# Substitutions in a minibinder against a DUF2620 protein

The target is a DUF2620 domain-containing protein from Enterobacterales.

Target sequence: MKKIGVAGLQRELIKQTIETAAPGSFEVFIYNDMDAALKVKSGQLDYYIGACNTGAGAALSIAIAVIGYNRSCTIAKPGIKAKEEQIARLVSEGKVAFGLSVEHIEHAIPLLVNYLK

Starting binder: MLFRFGDFKVIMMDDKKRGKHYATAFPVEDVPEDEGELEAFEESQKPDSGELTREQFEFVISAFKNQ

This is the structural model for those sequences.
């Protein structure tokens, strides 16, 4: 069972949304940004998802610093919804850290975790 | 201090008056280029920014400089 660390704004909503969209598929843990990123780097978590007001925020800055820019991305920005084909492409490229703006959690997270299964 | 990674800028904010440290990423188009507007933008974003310990802040700066 894959393990996801969730952090940032409304991280409880991210966790609930994952569990609703993909019941039984993931172990979801709430961590602060630094702990989650370090756990992805060490292999204790498979993925890191963080939300903020801007689509990038503190969660993504920490992910870039710890995990690296080449494995980090944003899937949704203010006013720009997630696109399923972009999510599929990012996952196929080996991205493991995903930033998004809080307004898109309930739309984007179901799309994302469908590809992370 | 400001770093750019592709379509993102990371703003490192050292609030010495409050003894707090922040690092927050933004889409490049959201970050003002004018110095006066940038200062106001940074202050407005601190409530939504992730606070770091001084040690974490220095670690993040070092990591960005080595990327």
């Amino acid at each position: 069972m894959k393990k996801i660390g969730v952090a940032g704004l409304q991280r409880e909503l991210i966790k609930q949304t994952i569990e609703t969209a993909a019941p039984g598929s993931f172990e979801v843990f709430i961590y602060n940004d630094m702990d989650a990123a370090l756990k992805v780097k060490s292999g204790q978590l498979d993925y890191y998802i963080g939300a903020c007001n801007t689509g990038a925020g503190a969660a993504l800055s920490i992910a870039i610093a710890v995990i690296g820019y080449n494995r980090s991305c944003t899937i949704a920005k203010p006013g720009i919804k997630a696109k399923e084909e972009q999510i599929a492409r990012l996952v196929s490229e080996g991205k493991v850290a995903f930033g998004l703006s809080v307004e898109h959690i309930e739309h984007a997270i179901p799309l994302l975790v469908n590809y992370l299964k | 201090m400001l770093f750019r990674f592709g379509d993102f800028k990371v703003i490192m904010m050292d609030d010495k008056k409050r003894g707090k440290h922040y690092a927050t990423a933004f889409p490049v188009e959201d970050v003002p280029e004018d110095e006066g507007e940038l200062e106001a933008f940074e202050e407005s974003q601190k409530p939504d920014s992730g606070e770091l310990t001084r040690e974490q802040f220095e670690f993040v700066i070092s990591a960005f400089k080595n990327q």

All structures and binding effects here are computed, not measured.

## Around the target's helical face

The first mutant combines Gly6→Leu and Phe59→Ile. Binder Gly6, in a loop, grazes target Tyr69, and Phe59, in helix 2, grazes target Met34 and Val66. The predicted outcome is a loss of binding, so the starting design remains the incumbent, the best so far. The mutant cannot be placed reliably on the target, leaving the cause open.

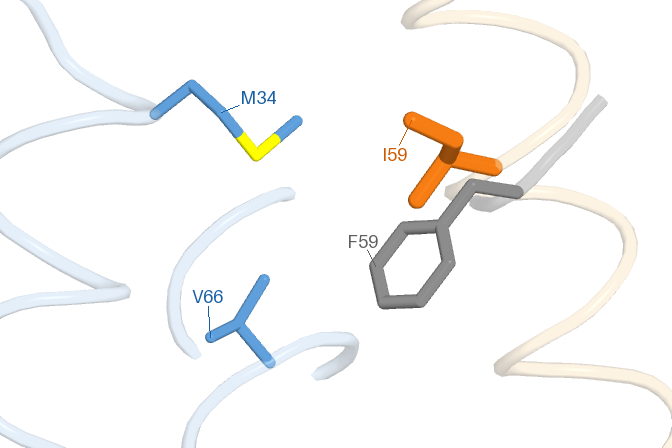
Phe59→Ile near target Met34 and Val66, with the old side chain gray, the new one orange and target residues blue. Dashes in these pictures mark polar contacts in a single prediction; the text goes by what most predictions agree on, which may be fewer bonds.

Phe5→Ile and Ala25→Gly alter strands 1 and 3. Phe5 rests on target Ile64 and Tyr69, while Ala25 meets target Ala56 and Ser61 and shares a backbone hydrogen bond with Gly57. Carrying both, the binder is predicted to bind like the incumbent, which stays. Ile5 retains only target Tyr69. Gly25 keeps the bond and adds others to target Thr54 and Ser61, perhaps offsetting contacts lost at binder positions 5, 23 and 24.

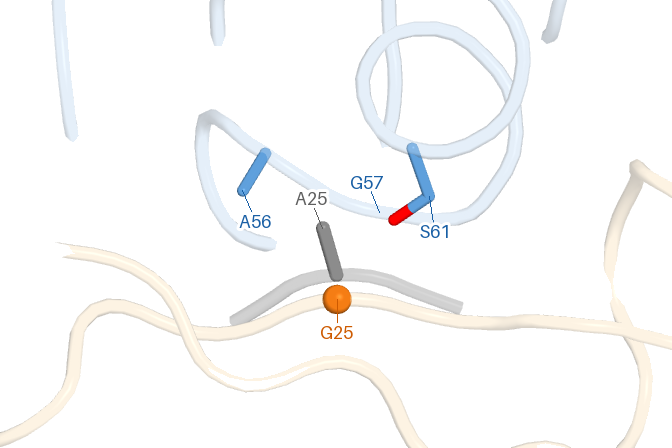
Ala25→Gly beside target Ala56, Gly57 and Ser61.

Gly50→Ala changes a loop residue that skims target Ala58, and Phe64→Leu a helix 2 residue lying on target Ser61, Ile64 and Ala65. Predicted binding far surpasses the incumbent's, and both are carried forward. Ala50 packs against target Ala58 and Ile62, while Leu64 keeps target Ile64 and Ala65. The added methyl plausibly covers a hydrophobic patch, though either substitution could be responsible.

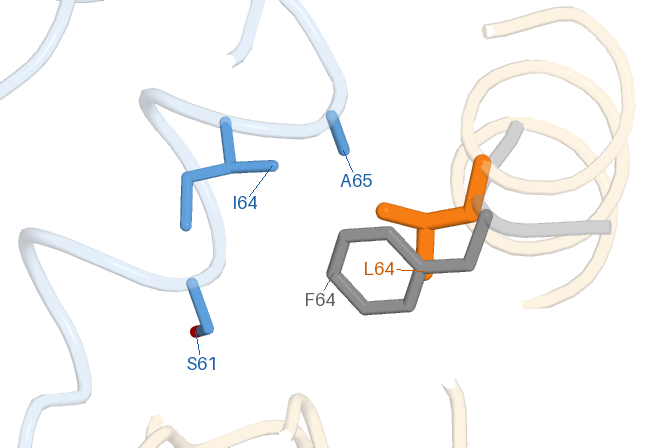
Phe64→Leu beside target Ser61, Ile64 and Ala65.

Gln67→Leu replaces the binder's last residue, which hydrogen-bonds to the backbone of target Ile64, Ala65 and Tyr69. It makes predicted binding much weaker and is dropped. Leu67 only brushes target Ile64, and the likely cost is the missing amide, since leucine's side chain cannot form hydrogen bonds.

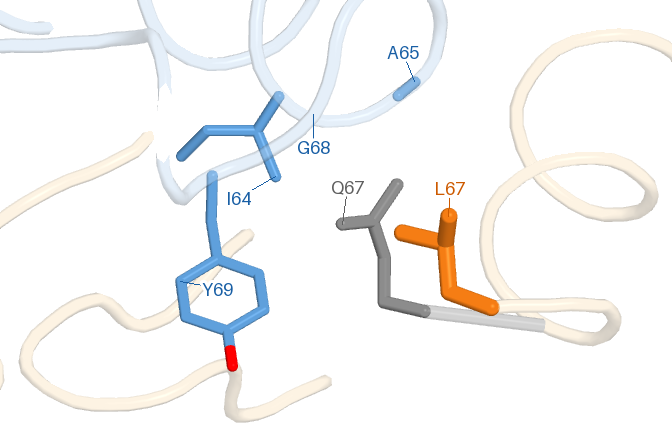
Gln67→Leu beside target Ile64, Ala65, Gly68 and Tyr69.

## The binder's strands and their surroundings

Ala23→Thr sits in strand 3, where alanine scarcely reaches target Ala58, Ser61 and Ile62. The computed outcome is a gain in binding, and Thr23 joins the incumbent. It hydrogen-bonds to target Ser61 and packs against Ile62. Offering both a hydroxyl and a methyl seems to suit this mixed surface, even as binder Ala50 and Leu52 ease off target Ile62.

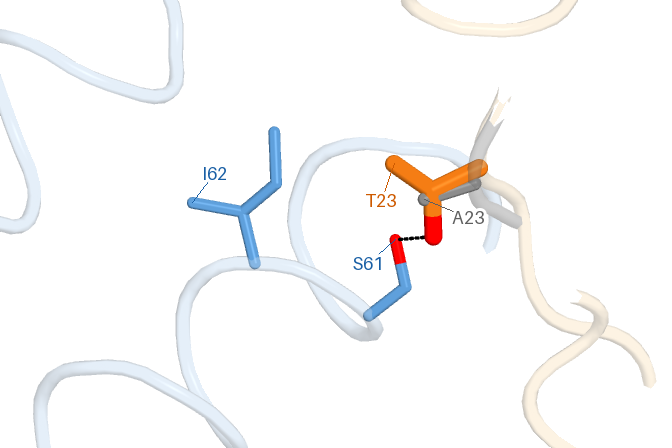
Ala23→Thr beside target Ser61 and Ile62.

Phe26→Ala removes a strand 3 ring that lies on target Thr54. Carrying it, the binder is expected to bind like the incumbent, and Phe26 stays. Ala26 merely grazes target Ala56, suggesting that the ring's contact contributes little.

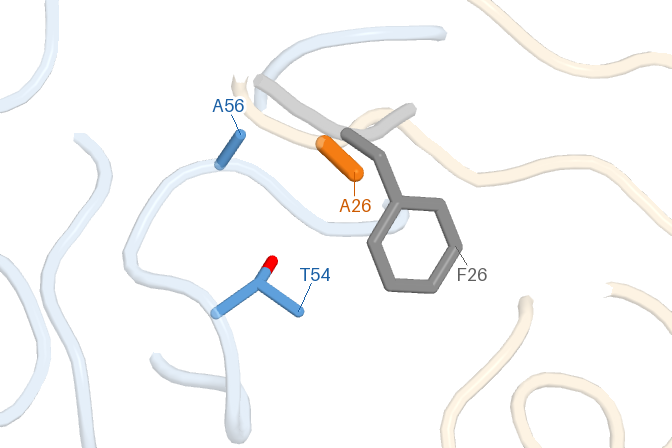
Phe26→Ala beside target Thr54 and Ala56.

Phe8→Thr comes with Ala63→Ile. Phe8, in strand 2, covers target Ala56, Leu60 and Lys77, and Ala63, in helix 2, meets target Ala65. Modelled binding trails the incumbent's, and neither is kept. Thr8 contacts target Ile64 instead, while Ile63 stays on target Ala65 and binder Val60 loses it. Lost aromatic coverage or crowding along the helix could account for this.

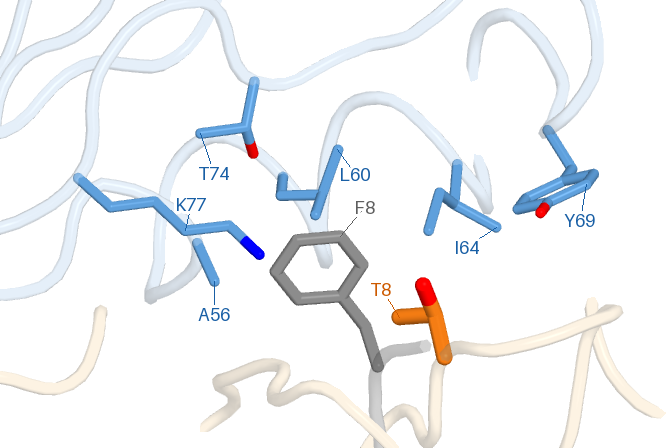
Phe8→Thr among target Ala56, Leu60, Ile64 and Lys77.

Ala25→Gln is paired with Gln67→Trp. Ala25 touches target Ser61 and pairs with the Gly57 backbone, and Gln67 bonds to the backbone of target Ile64 and Tyr69. The pair makes predicted binding much weaker and is set aside. Gln25 bonds to the backbone of target Gly57 and Ser61, but the backbone-to-backbone pairing is gone. Trp67 loses the bond to target Tyr69. Either loss may matter.

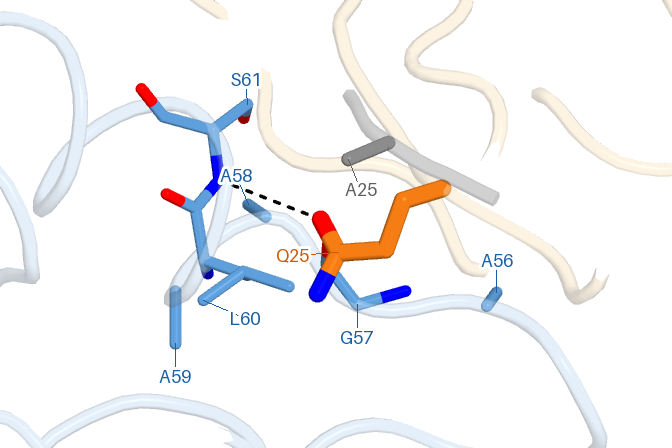
Ala25→Gln beside target Gly57, Leu60 and Ser61.

Ala25→Lys changes the same alanine, facing target Gly57 and Ser61, while Leu52→Tyr changes a loop residue that skims target Met34 and Ile62. The predicted outcome is a large loss of binding, and the incumbent stands. No dependable bound arrangement emerges, so contacts cannot explain it.

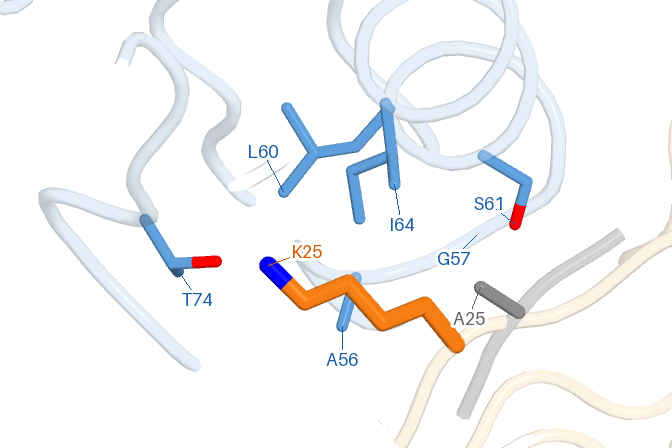
Ala25→Lys near target Ala56, Gly57, Leu60 and Ser61.

## The binder's loops and strand 3

Ala50→Leu and Ala63→Gly replace alanines resting on target Ala58 and Ala65, respectively. Carrying both, the binder is predicted to bind better and becomes the incumbent. Leu50 spans target Ala58 and Ile62, Gly63 nearly leaves the target, and binder Ala25 settles against target Ala56 and Gly57. Leucine's longer hydrophobic reach is a plausible reason, but its effect is not isolated.

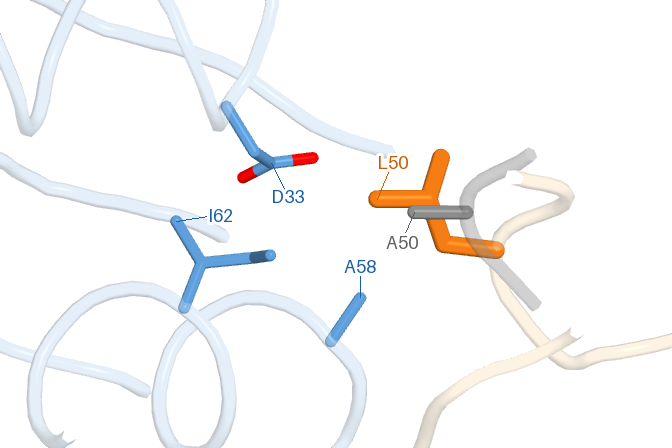
Ala50→Leu beside target Asp33, Ala58 and Ile62.

Glu29→Trp alters a loop residue in marginal contact with target Lys77. Computed binding resembles the incumbent's, so Glu29 stays. Trp29 is just as marginal, suggesting that neither the charge nor the ring matters much here.

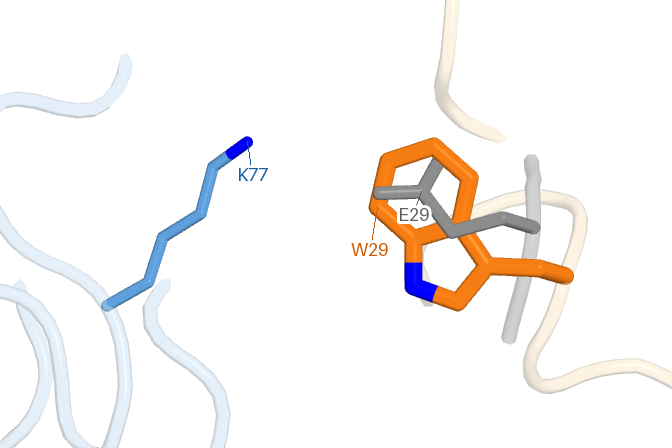
Glu29→Trp near target Lys77.

Ala25→Tyr accompanies Asp48→Tyr. Ala25 now nestles against target Ala56, Gly57 and Leu60, and Asp48, in helix 1, grazes target Asn53. The pair makes modelled binding much weaker and is dropped. Tyr25 hydrogen-bonds to target Thr74 but loses the Gly57 backbone bond, and Tyr48 finds no stable partner. The ring at position 25 may hold the backbones apart.

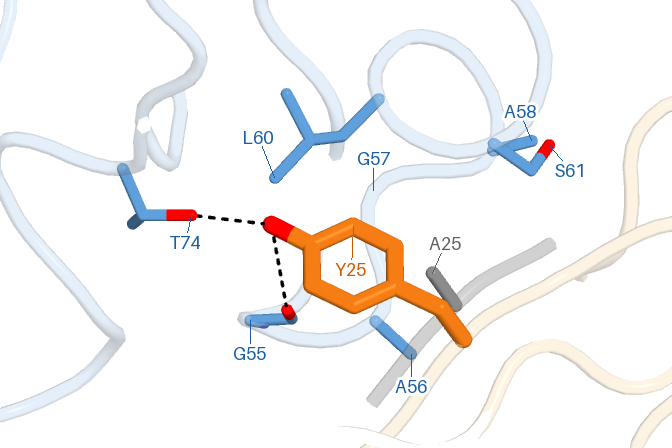
Ala25→Tyr among target Ala56, Gly57, Leu60 and Thr74.

Phe26→Trp and Glu29→Ser change the ring on target Thr54 and the acid near target Lys77. The predicted outcome is a loss of binding, and neither is kept. Trp26 still lies on target Thr54, and Ser29 makes no lasting contact. These small differences do not explain the loss.

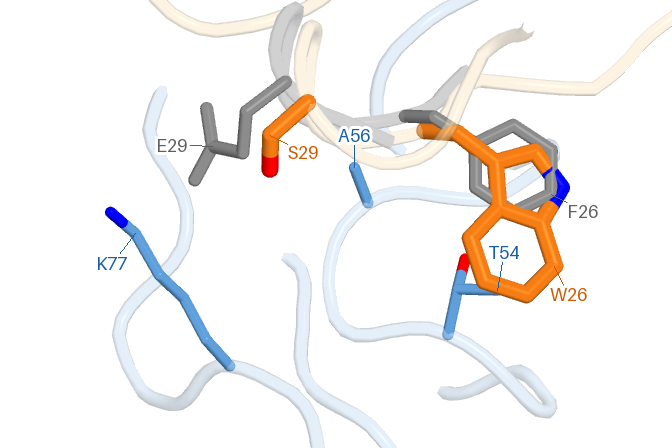
Phe26→Trp and Glu29→Ser near target Thr54, Ala56 and Lys77.

Leu50→Asp replaces the side chain spanning target Ala58 and Ile62. Carrying it, the binder is expected to bind far worse, so Leu50 stays. Asp50 loses target Ile62 and sits close to target Asp33, probably adding charge repulsion to the loss of hydrophobic packing.

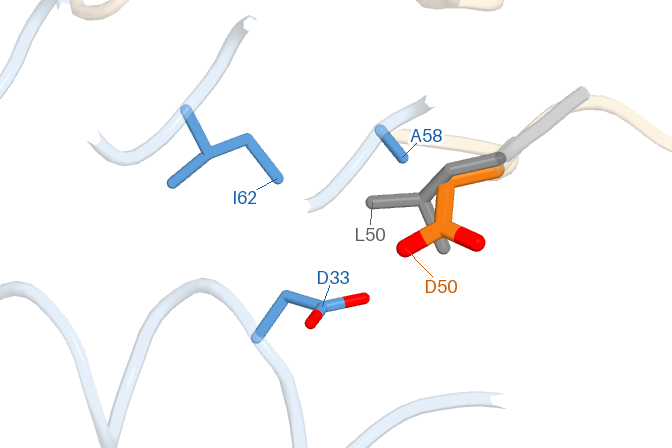
Leu50→Asp beside target Asp33, Ala58 and Ile62.

## Along the target from Gly57 to Tyr69

Ala25→Gly now comes with Leu64→Val. Ala25 contacts target Ala56, Gly57 and Leu60, and Leu64 contacts target Ile64 and Ala65. Predicted binding falls far behind the incumbent's, and both are dropped. Gly25 keeps only its backbone bond, and Val64 loses target Ile64. Since Gly25 is tolerated alongside Ile5, suspicion falls on the shorter valine, though the backgrounds differ.

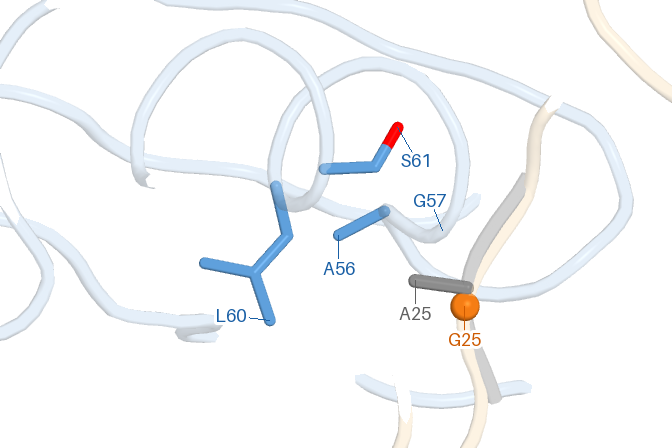
Ala25→Gly beside target Ala56, Gly57, Leu60 and Ser61.

Leu52→Phe enlarges the loop residue that skims target Met34 and Ile62. It makes computed binding much weaker and is not kept. Phe52 packs against both residues, so the contacts do not explain the result. The loop may accommodate a ring poorly, which would also fit the Tyr52 mutant.

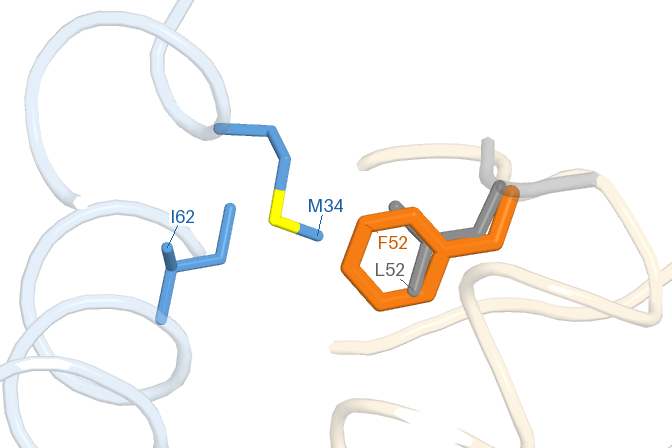
Leu52→Phe beside target Met34 and Ile62.

Thr23→Ala and Leu50→Ala restore earlier residues where Thr23 bonds to target Ser61 and Leu50 covers target Ala58 and Ile62. The modelled outcome is a loss of binding, and the incumbent stands. The hydrogen bond and the packing on target Ile62 both disappear, consistent with their inferred value.

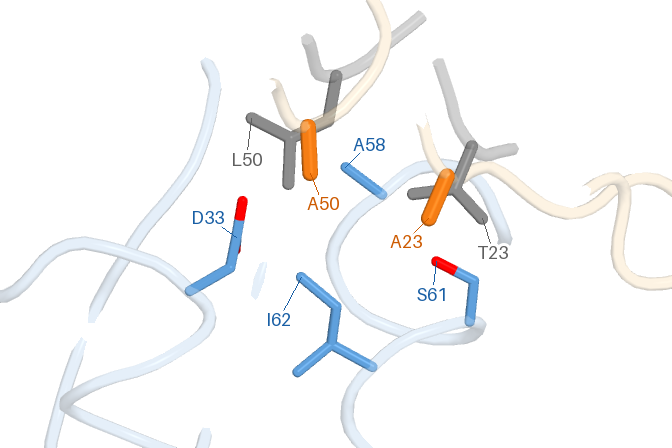
Leu50→Ala and Thr23→Ala near target Ala58, Ser61 and Ile62.

Gln67→Leu recurs in the current incumbent, where glutamine bonds to the backbone of target Ile64 and Tyr69 and leans on Ile64 and Gly68. Carrying it, the binder is predicted to bind far worse, and Gln67 stays. Leu67 packs against target Ile64, but that apparently cannot replace the hydrogen bonds.

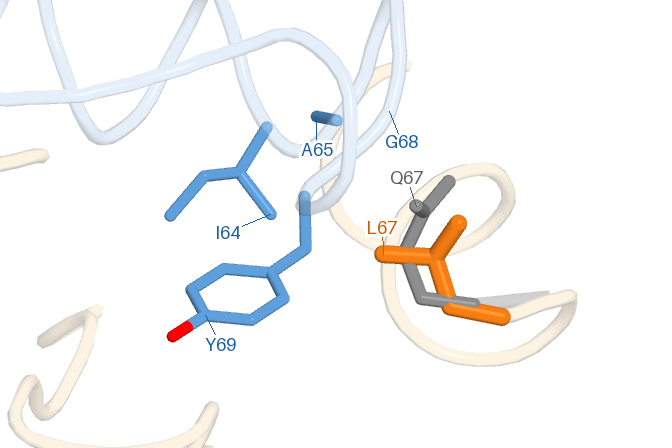
Gln67→Leu near target Ile64, Ala65, Gly68 and Tyr69.

## The whole interface

The best design carries Ala23→Thr, Gly50→Leu, Ala63→Gly and Phe64→Leu. It is predicted to bind far better than the start, with a confidently modelled interface.

Final binder: MLFRFGDFKVIMMDDKKRGKHYTTAFPVEDVPEDEGELEAFEESQKPDSLELTREQFEFVISGLKNQ

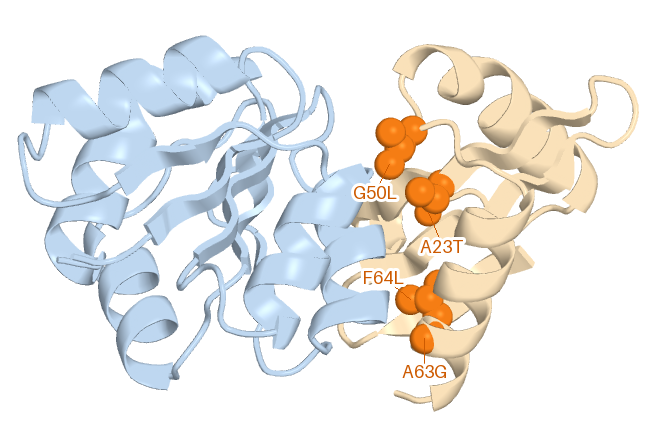
The final complex, with the target pale blue, the binder pale orange and side chains that differ from the start as orange spheres.

The predictions favor hydrophobic cover for the target's helical face: binder Leu50 on target Ala58 and Ile62, binder Leu64 on target Ile64 and Ala65, and binder Phe8 across target Ala56, Leu60, Thr74 and Lys77. They also favor polar anchors: the Thr23 hydroxyl on target Ser61, the Gln67 amide on the target backbone at Ile64 and Tyr69, and a small residue at binder position 25 whose backbone pairs with target Gly57. Binder positions 26 and 29 tolerate the single substitutions tried.

In the binder, the predictions argue against an acid at position 50, an aromatic ring at 52 and replacing Gln67. Bulk at 25 or 63 and smaller side chains than Phe8 or Leu64 also look unfavorable, although that evidence comes only from paired substitutions.